# Reading a series of antibody variants against Frizzled-3

The starting design is an antibody Fv whose heavy chain (HC) and light chain (LC) sit on a loop-rich face of the FZ domain of human Frizzled-3, a Wnt receptor. All structures and binding effects described here are computed predictions, and none has been measured.

Target: HSLFSCEPITLRMCQDLPYNTTFMPNLLNHYDQQTAALAMEPFHPMVNLDCSRDFRPFLCALYAPICMEYGRVTLPCRRLCQRAYSECSKLMEMFGVPWPEDMECSRFPDCDEP

Starting design: VH: QVQLQESGPGLVKPSETLSLTCTVSGFSMKWTMFHWVRQAPGKGLEWLGVIQSNGRYSYNTPFTSRLTISVDTSKNQFSLKLSSVTAADTAVYYCARTRFFGLDHWGQGTLVTVSS VL: EIVLTQSPDFQSVTPKEKVTITCRASQSVGYMLHWYQQKPDQSPKLLIKHASALESGIPSRFSGSGSGTDFTLTINSLEAEDAATYYCQQFYNNRFTFGQGTKLEIK

Predicted structure:
């Protein structure tokens, strides 16, 4: 009946966001937050070392997207992705973590940021 | 290489059930949405419905009483059944997948004619 | 239900000119608006996703813009192979809908 289910965020990396509910399957097609958490494991060094203030918000926009009324889906803006990439890509390379294809910035809308 | 291919009868009699299968290859059906879209001769695209491999689905409102979409991940297939067909259901039927909410890969389409 | 209205329904166009096609949604769809090209006797092909993101393999002469209710597909230097029917499509409230189509023909 519905393509998505809203649920409280349980992903540790995505706590303390301006929103507390997410939908599954997420924008990377993980059916549950446990699967999303496993996929997020390689990114913990970048978040902990804080290579970009935009990195964690960008990841959470995909792994724990905000659950909005009427099934609206919000994507991160291309510029948010580009800043996260430019500021964290070298650290990711040092840890042997490739930037995933599903996170290629050209996939996201060109939108204005607050 | 991502591929989708429609198969099924090209001719269906009025009042009977139109039944089509889409066979997919080159990607995992897990975590993917699968669509049926049709196009009557000389007309535009009409979305029929979508199903996820977990069985969640959504149908276009005019078809909710006649349409069934099913998925069988063990066979790499999803299917369409449209009951009580009329000449108005004559169309090219496409299967397609959704990645990131755009329908990024389509089958080649199969013409189904409803004729008495 | 969201209705997508495209404009124009039909346009006869000259090669190398700039062509603009519009799509208006009956209510806001944010950036959830996609564009497809369909050549005669072929399946539709995704051109642009999320209003402005060019799909891989699509020539850079194609671009998209807009958000909310008003969206534009632009072909900056039309080529003969761009003669086709173009559709916008949205996702909202578990439903996918298409605009009625815009047919471009070469003069």
């Amino acid at each position: 009946h519905s393509l998505f289910s809203c649920e409280p965020i349980t992903l540790r990396m995505c706590q303390d966001l301006p929103y507390n509910t997410t939908f599954m399957p997420n924008l990377l097609n993980h059916y549950d937050q446990q699967t999303a958490a496993l996929a997020m494991e390689p990114f913990h060094p970048m978040v902990n070392l804080d290579c970009s203030r935009d990195f964690r918000p960008f990841l959470c926009a995909l792994y724990a997207p905000i659950c909005m009324e009427y099934g609206r889906v919000t994507l991160p803006c291309r510029r948010l992705c580009q800043r996260a990439y430019s500021e964290c890509s070298k650290l990711m390379e040092m840890f042997g973590v490739p930037w995933p294809e599903d996170m290629e910035c050209s996939r996201f809308p060109d939108c204005d940021e607050p | 290489q991502v591929q989708l291919q429609e198969s099924g009868p090209g001719l269906v009699k009025p009042s009977e059930t139109l039944s089509l299968t889409c066979t997919v290859s080159g990607f995992s059906m897990k975590w993917t949405m699968f669509h049926w879209v049709r196009q009557a001769p000389g007309k535009g695209l009409e979305w029929l419905g979508v199903i996820q491999s977990n069985g969640r689905y959504s149908y276009n409102t005019p078809f909710t009483s006649r349409l069934t979409i099913s998925v069988d991940t063990s066979k790499n297939q999803f299917s369409l059944k449209l009951s009580s067909v009329t000449a108005a259901d004559t169309a090219v039927y496409y299967c397609a997948r959704t990645r990131f909410f755009g329908l990024d890969h389509w089958g080649q389409g199969t013409l189904v004619t409803v004729s008495s | 239900e969201i209705v997508l209205t495209q404009s124009p329904d039909f346009q006869s166009v000259t090669p190398k000119e700039k062509v603009t096609i519009t799509c208006r949604a009956s209510q806001s769809v944010g950036y959830m608006l996609h564009w497809y090209q369909q050549k005669p006797d072929q399946s539709p092909k995704l051109l642009i996703k999320h209003a402005s993101a060019l799909e891989s393999g699509i020539p850079s002469r194609f671009s998209g813009s807009g958000s909310g209710t008003d969206f534009t597909l632009t072909i900056n230097s039309l080529e003969a192979e761009d003669a086709a029917t173009y559709y916008c499509q949205q996702f909202y409230n578990n439903r996918f809908t298409f605009g009625q189509g815009t047919k471009l023909e070469i003069k």

Numbering runs sequentially along each chain and follows no antibody scheme. In CDR-H3, HC Phe100 and Phe101 lie against a hydrophobic patch around target Leu27, Val73 and Leu75. The other HC loops cover target Leu3, Phe4 and the stretch from Asn29 to Tyr31. The LC meets the target loop around Tyr70 and the segment from Arg107 to Cys111.

Each mutant is built on, and compared with, the incumbent, meaning the best design so far.

## HC Trp31 to Asn and HC Asn54 to Val

This double mutant ranks higher than the start and becomes the incumbent. In CDR-H1, HC Asn31 gives up packing against target His30 but keeps the backbone hydrogen bond to target Tyr31, which needs no large side chain. In CDR-H2, HC Val54 meets the same tyrosine, as the asparagine does. A nonpolar partner may suit that ring better, though neither edit is tested alone.

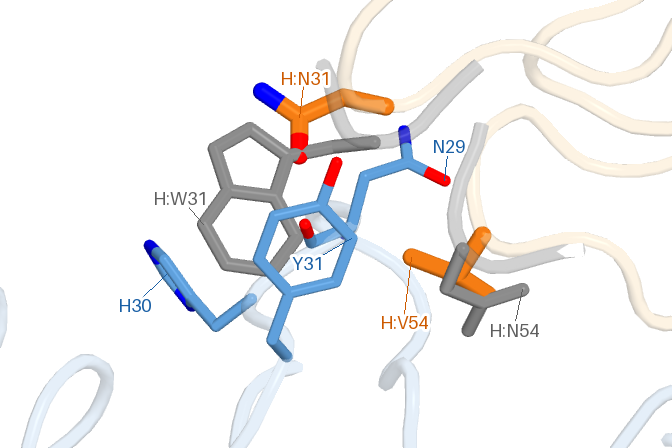
HC Trp31 to Asn and Asn54 to Val beside target Asn29, His30 and Tyr31, with old side chains gray, new ones orange and target residues blue. Here and below, any dashes link polar atoms that lie close in one sampled model; some don't hold up in repeat predictions, and the text doesn't count them.

## HC Arg99 to Lys

With lysine at this CDR-H3 position, the mutant ranks about level, and the incumbent stays. The arginine only grazes target Asn29, whereas lysine forms a salt bridge with target Asp102. Hydrogen bonds from LC Ser52 and Asn93 disappear, perhaps cancelling the gain.

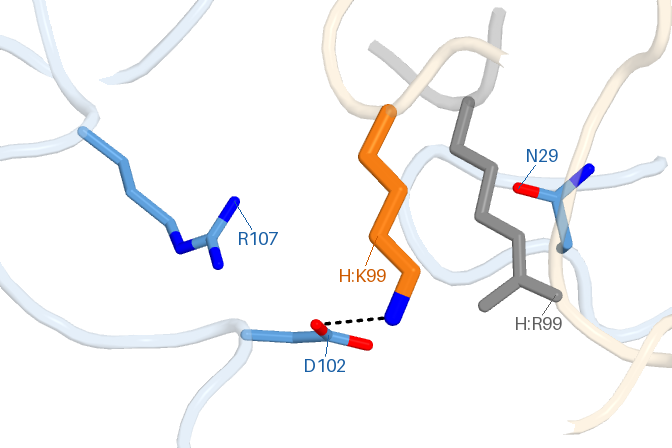
HC Arg99 to Lys with target Asn29, Asp102 and Arg107.

## LC Ala53 to Tyr

This edit is predicted to be very harmful and is dropped. The CDR-L2 alanine sits just within reach of target Arg78 and Ser106 through Phe108. A tyrosine ring may not fit there, but the mutant cannot be placed reliably, so no contacts confirm this.

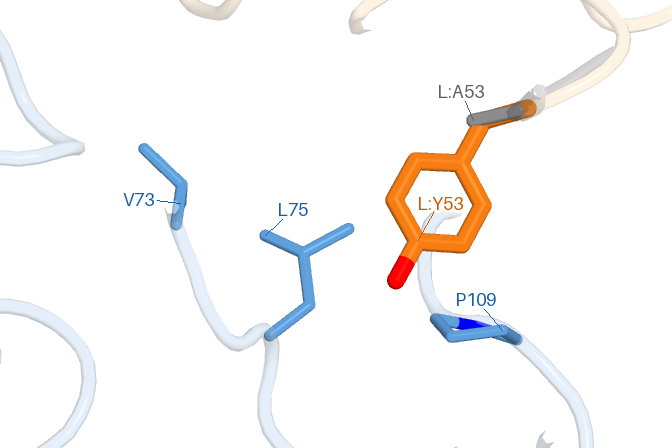
LC Ala53 to Tyr with target Val73, Leu75 and Pro109, the old binder overlaid on the new pose.

## LC Asn94 to Gly

The glycine mutant scores slightly above the incumbent and replaces it. In CDR-L3, the asparagine touches target Ser2 and Leu3 and hydrogen-bonds to the latter's backbone, while glycine merely brushes target Phe4. Those losses do not explain a gain. Glycine's flexibility may let the interface settle differently, since HC Val50 now reaches target Phe4 and the HC Thr98 backbone bonds to target Asn29.

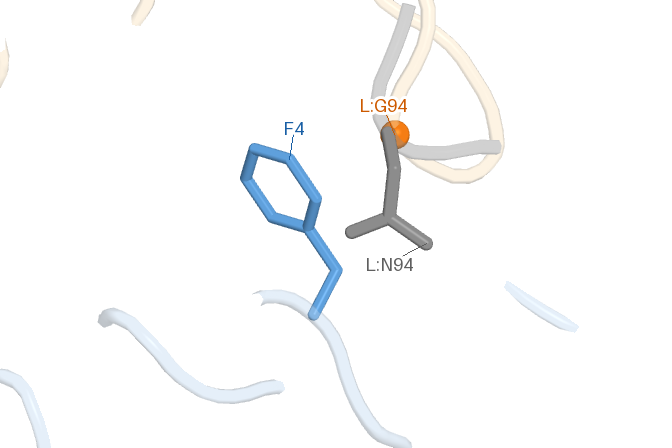
LC Asn94 to Gly near target Phe4, the old binder overlaid on the new pose.

## HC Phe100 to Met and HC Phe101 to Tyr

Together these edits are predicted to stabilize the complex slightly, and both carry forward. HC Met100 retains contact with target Leu27 and Asp102, trading Leu28 and Arg107 for Phe108. HC Tyr101 keeps a ring against target Phe23 and Leu27, reaches Val73, and adds hydrogen bonds to the backbone of Pro25 and Asn26. Its hydroxyl plausibly satisfies polar groups beside the hydrophobic patch, although this pair cannot apportion the credit.

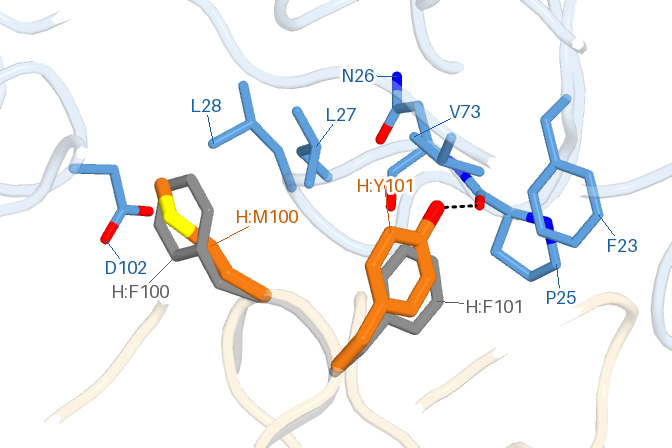
HC Phe100 to Met and Phe101 to Tyr among target Phe23, Pro25, Asn26, Leu27 and Asp102.

## HC Met100 to Trp

Tryptophan ranks slightly lower, so methionine stays. The larger side chain keeps methionine's partners and adds target Leu28, Leu62 and Arg107, but LC Met32 loses target Val73 and Leu75. Extra bulk in one place may lift a neighboring loop away.

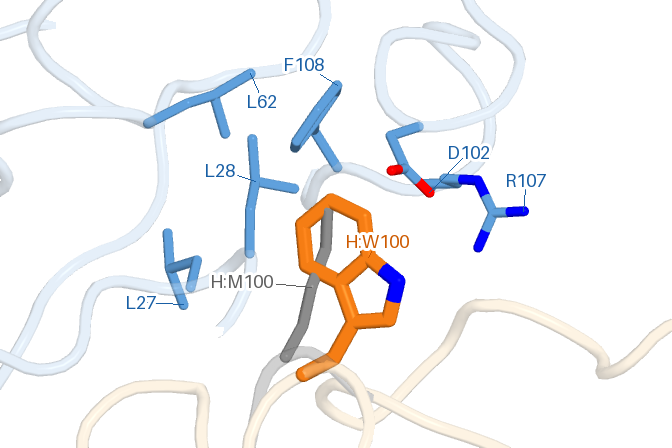
HC Met100 to Trp with target Leu27, Leu28, Leu62, Asp102, Arg107 and Phe108.

## HC Ser53 to Ile

The isoleucine mutant is a far poorer predicted binder and is set aside. The CDR-H2 serine hydrogen-bonds to target Tyr31. An isoleucine side chain cannot do so and needs more room. Either could matter, but there is no dependable model of the new complex to check.

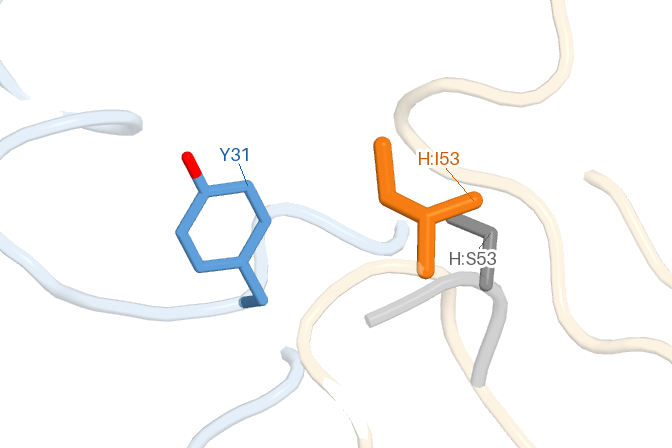
HC Ser53 to Ile beside target Tyr31.

## HC Tyr101 to Arg and LC Asn93 to Phe

This pair scores far below the incumbent, and neither edit is kept. It removes the ring lying against target Phe23, Leu27 and Val73 and enlarges the LC residue whose backbone pairs with target Gly71. The resulting arrangement is too uncertain to show which edit does more harm.

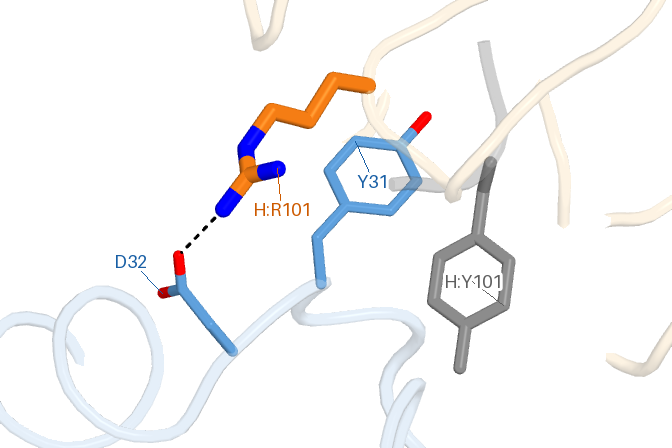
HC Tyr101 to Arg with target Tyr31 and Asp32, the old binder overlaid on the new pose.

## LC Tyr92 to Glu

Glutamate is predicted to be harmless but no better, leaving the incumbent unchanged. It stays against target Arg72 and swaps Gly71 for Tyr70, losing the tyrosine's hydrogen bond to the target Glu69 backbone. Elsewhere, HC Arg99 gains a salt bridge while some LC packing is lost, and the changes seem to balance.

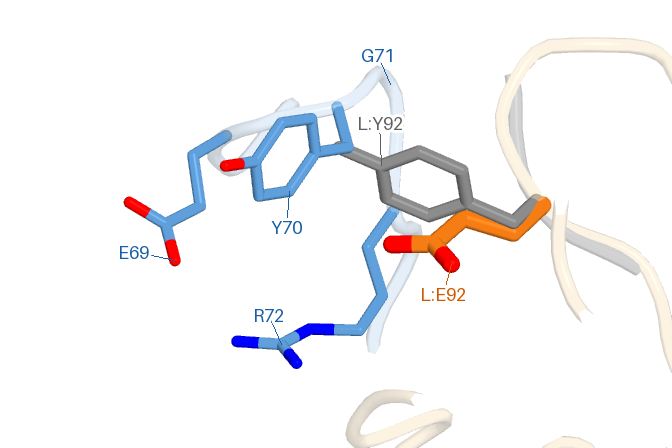
LC Tyr92 to Glu along target Glu69, Tyr70, Gly71 and Arg72.

## HC Met100 to Val and LC Met32 to Tyr

Replacing both methionines is predicted to destabilize the complex severely, so both remain. HC Met100 touches target Leu27, Asp102 and Phe108, and LC Met32 covers target Val73 and Leu75. Valine may be too short, or tyrosine too bulky, but without a trustworthy pose both ideas are conjecture.

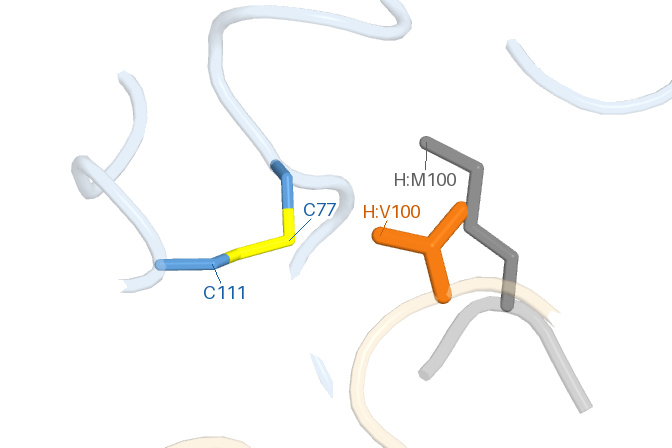
HC Met100 to Val with target Cys77 and Cys111, the old binder overlaid on the new pose.

## HC Thr98 to Asp

The aspartate mutant is a better predicted binder and takes over as the incumbent. Threonine bonds to target Asn29 through its backbone, whereas aspartate uses its side chain, a good hydrogen-bond acceptor. HC Met33 and Gln52 also gain contacts with that asparagine, and HC Arg99 forms a salt bridge with target Glu101. The edit appears to organize a polar network around target Asn29.

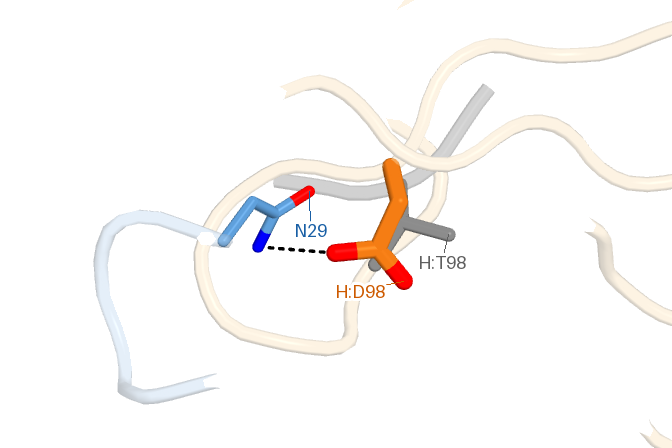
HC Thr98 to Asp beside target Asn29.

## HC Tyr101 to Arg and LC Gly94 to Asn

This combination ranks lower and is discarded. HC Arg101 preserves the hydrogen bonds to the backbone of target Pro25 and Asn26 and adds one to Asn29, but loses the ring's packing. LC Asn94 presses more closely on target Phe4 than glycine does, while HC Val50 loses that contact. Both edits may contribute, given the earlier slight preference for LC Gly94.

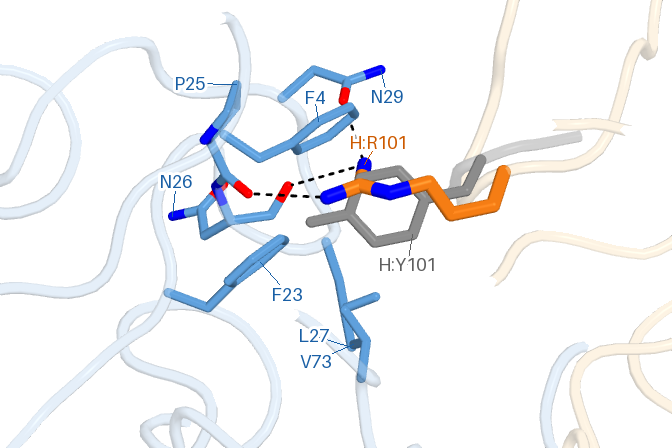
HC Tyr101 to Arg among target Phe23, Pro25, Asn26, Leu27, Asn29 and Val73.

## LC Val29 to Trp and LC Lys49 to Ser

The mutant roughly ties with the incumbent, and neither edit carries forward. In CDR-L1, tryptophan turns a glancing contact with target Arg72 into fuller packing. In the framework, serine removes a positive charge near target Arg107 but also most of lysine's contact with it. The bridge from HC Arg99 to target Glu101 is lost too, possibly offsetting any benefit.

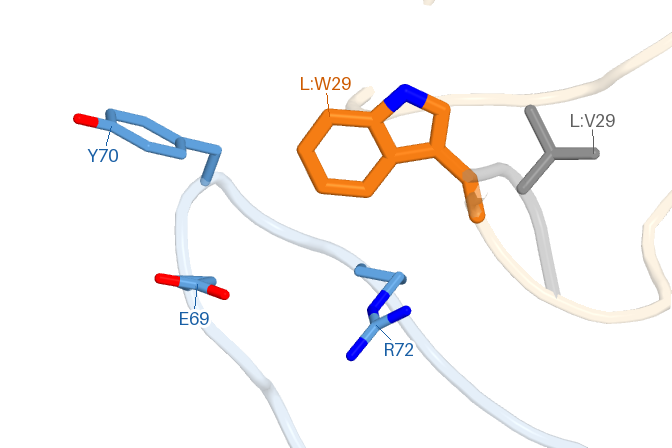
LC Val29 to Trp with target Glu69, Tyr70 and Arg72.

## HC Tyr101 to Phe

Returning to phenylalanine is predicted to be harmful, so tyrosine stays. The ring still rests on target Phe23 and Leu27, but the Val73 contact and the bonds to the Pro25 and Asn26 backbone vanish. Because only a hydroxyl is removed, this is the cleanest evidence that the group matters.

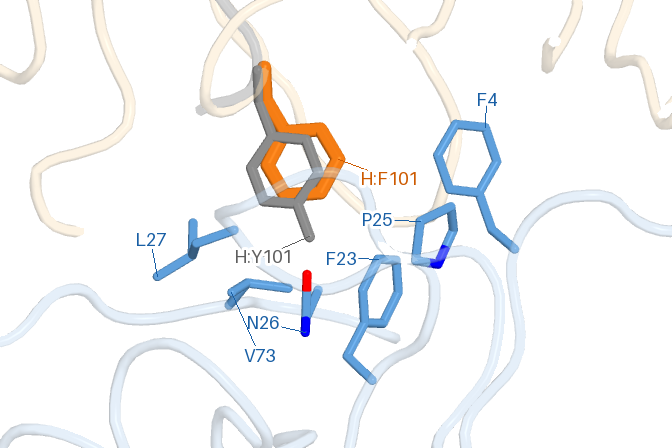
HC Tyr101 to Phe among target Phe23, Pro25, Asn26, Leu27 and Val73.

## HC Arg56 to Thr and HC Arg99 to Asn

Without these arginines the mutant ranks far lower, and the incumbent stands. HC Arg56 lies against target His1, Leu3 and Tyr31, hydrogen-bonding to the last, and HC Arg99 pairs with target Glu101 and Asp102. Short neutral side chains probably cannot replace that reach and charge, though no reliable pose emerges and the two effects cannot be separated.

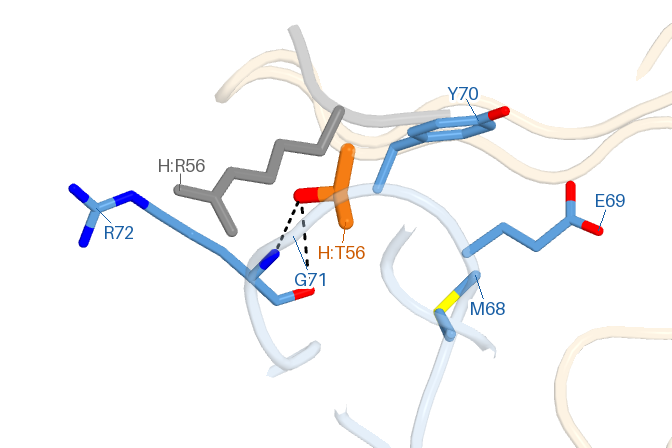
HC Arg56 to Thr with target Met68 through Arg72, the old binder overlaid on the new pose.

## The final design and what the target wants

The best design is the HC Thr98 to Asp mutant, which ranks far higher than the start. It also carries HC Trp31 to Asn, Asn54 to Val, Phe100 to Met and Phe101 to Tyr, plus LC Asn94 to Gly.

Final design: VH: QVQLQESGPGLVKPSETLSLTCTVSGFSMKNTMFHWVRQAPGKGLEWLGVIQSVGRYSYNTPFTSRLTISVDTSKNQFSLKLSSVTAADTAVYYCARDRMYGLDHWGQGTLVTVSS VL: EIVLTQSPDFQSVTPKEKVTITCRASQSVGYMLHWYQQKPDQSPKLLIKHASALESGIPSRFSGSGSGTDFTLTINSLEAEDAATYYCQQFYNGRFTFGQGTKLEIK

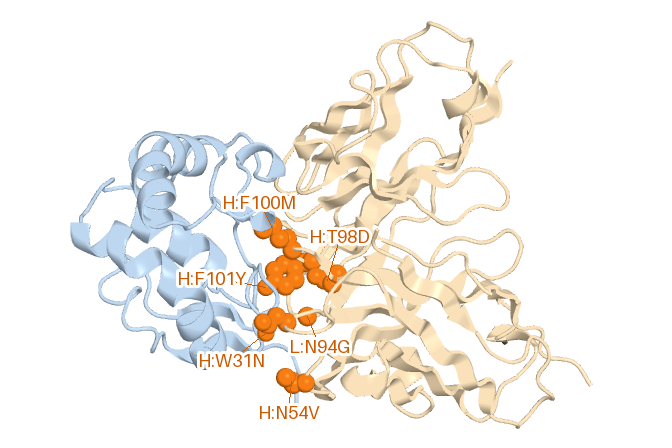
The final complex, with the target pale blue, the binder pale orange and side chains that differ from the start as orange spheres.

The predictions favor a CDR-H3 that combines packing with well-placed polar groups. HC 101 does best with tyrosine, whose ring covers target Phe23 and Leu27 while its hydroxyl reaches the backbone. HC 98 favors aspartate facing target Asn29, and HC 100 slightly prefers flexible methionine to tryptophan. A long, positive side chain at HC 99 appears to suit target Glu101 and Asp102.

Around this center, the favored design surrounds target Tyr31 with HC Ser53, Val54 and Arg56, rests LC Met32 on target Leu75, and keeps LC 53 and 94 small. LC 29, 49 and 92 tolerate the changes tried. The predictions argue against bulk at HC 53 or LC 53, against losing the HC Tyr101 hydroxyl, and against the paired replacements of the interface arginines or methionines. Extra contacts at an edited residue are not enough, since the rest of the interface may lose as much as that residue gains.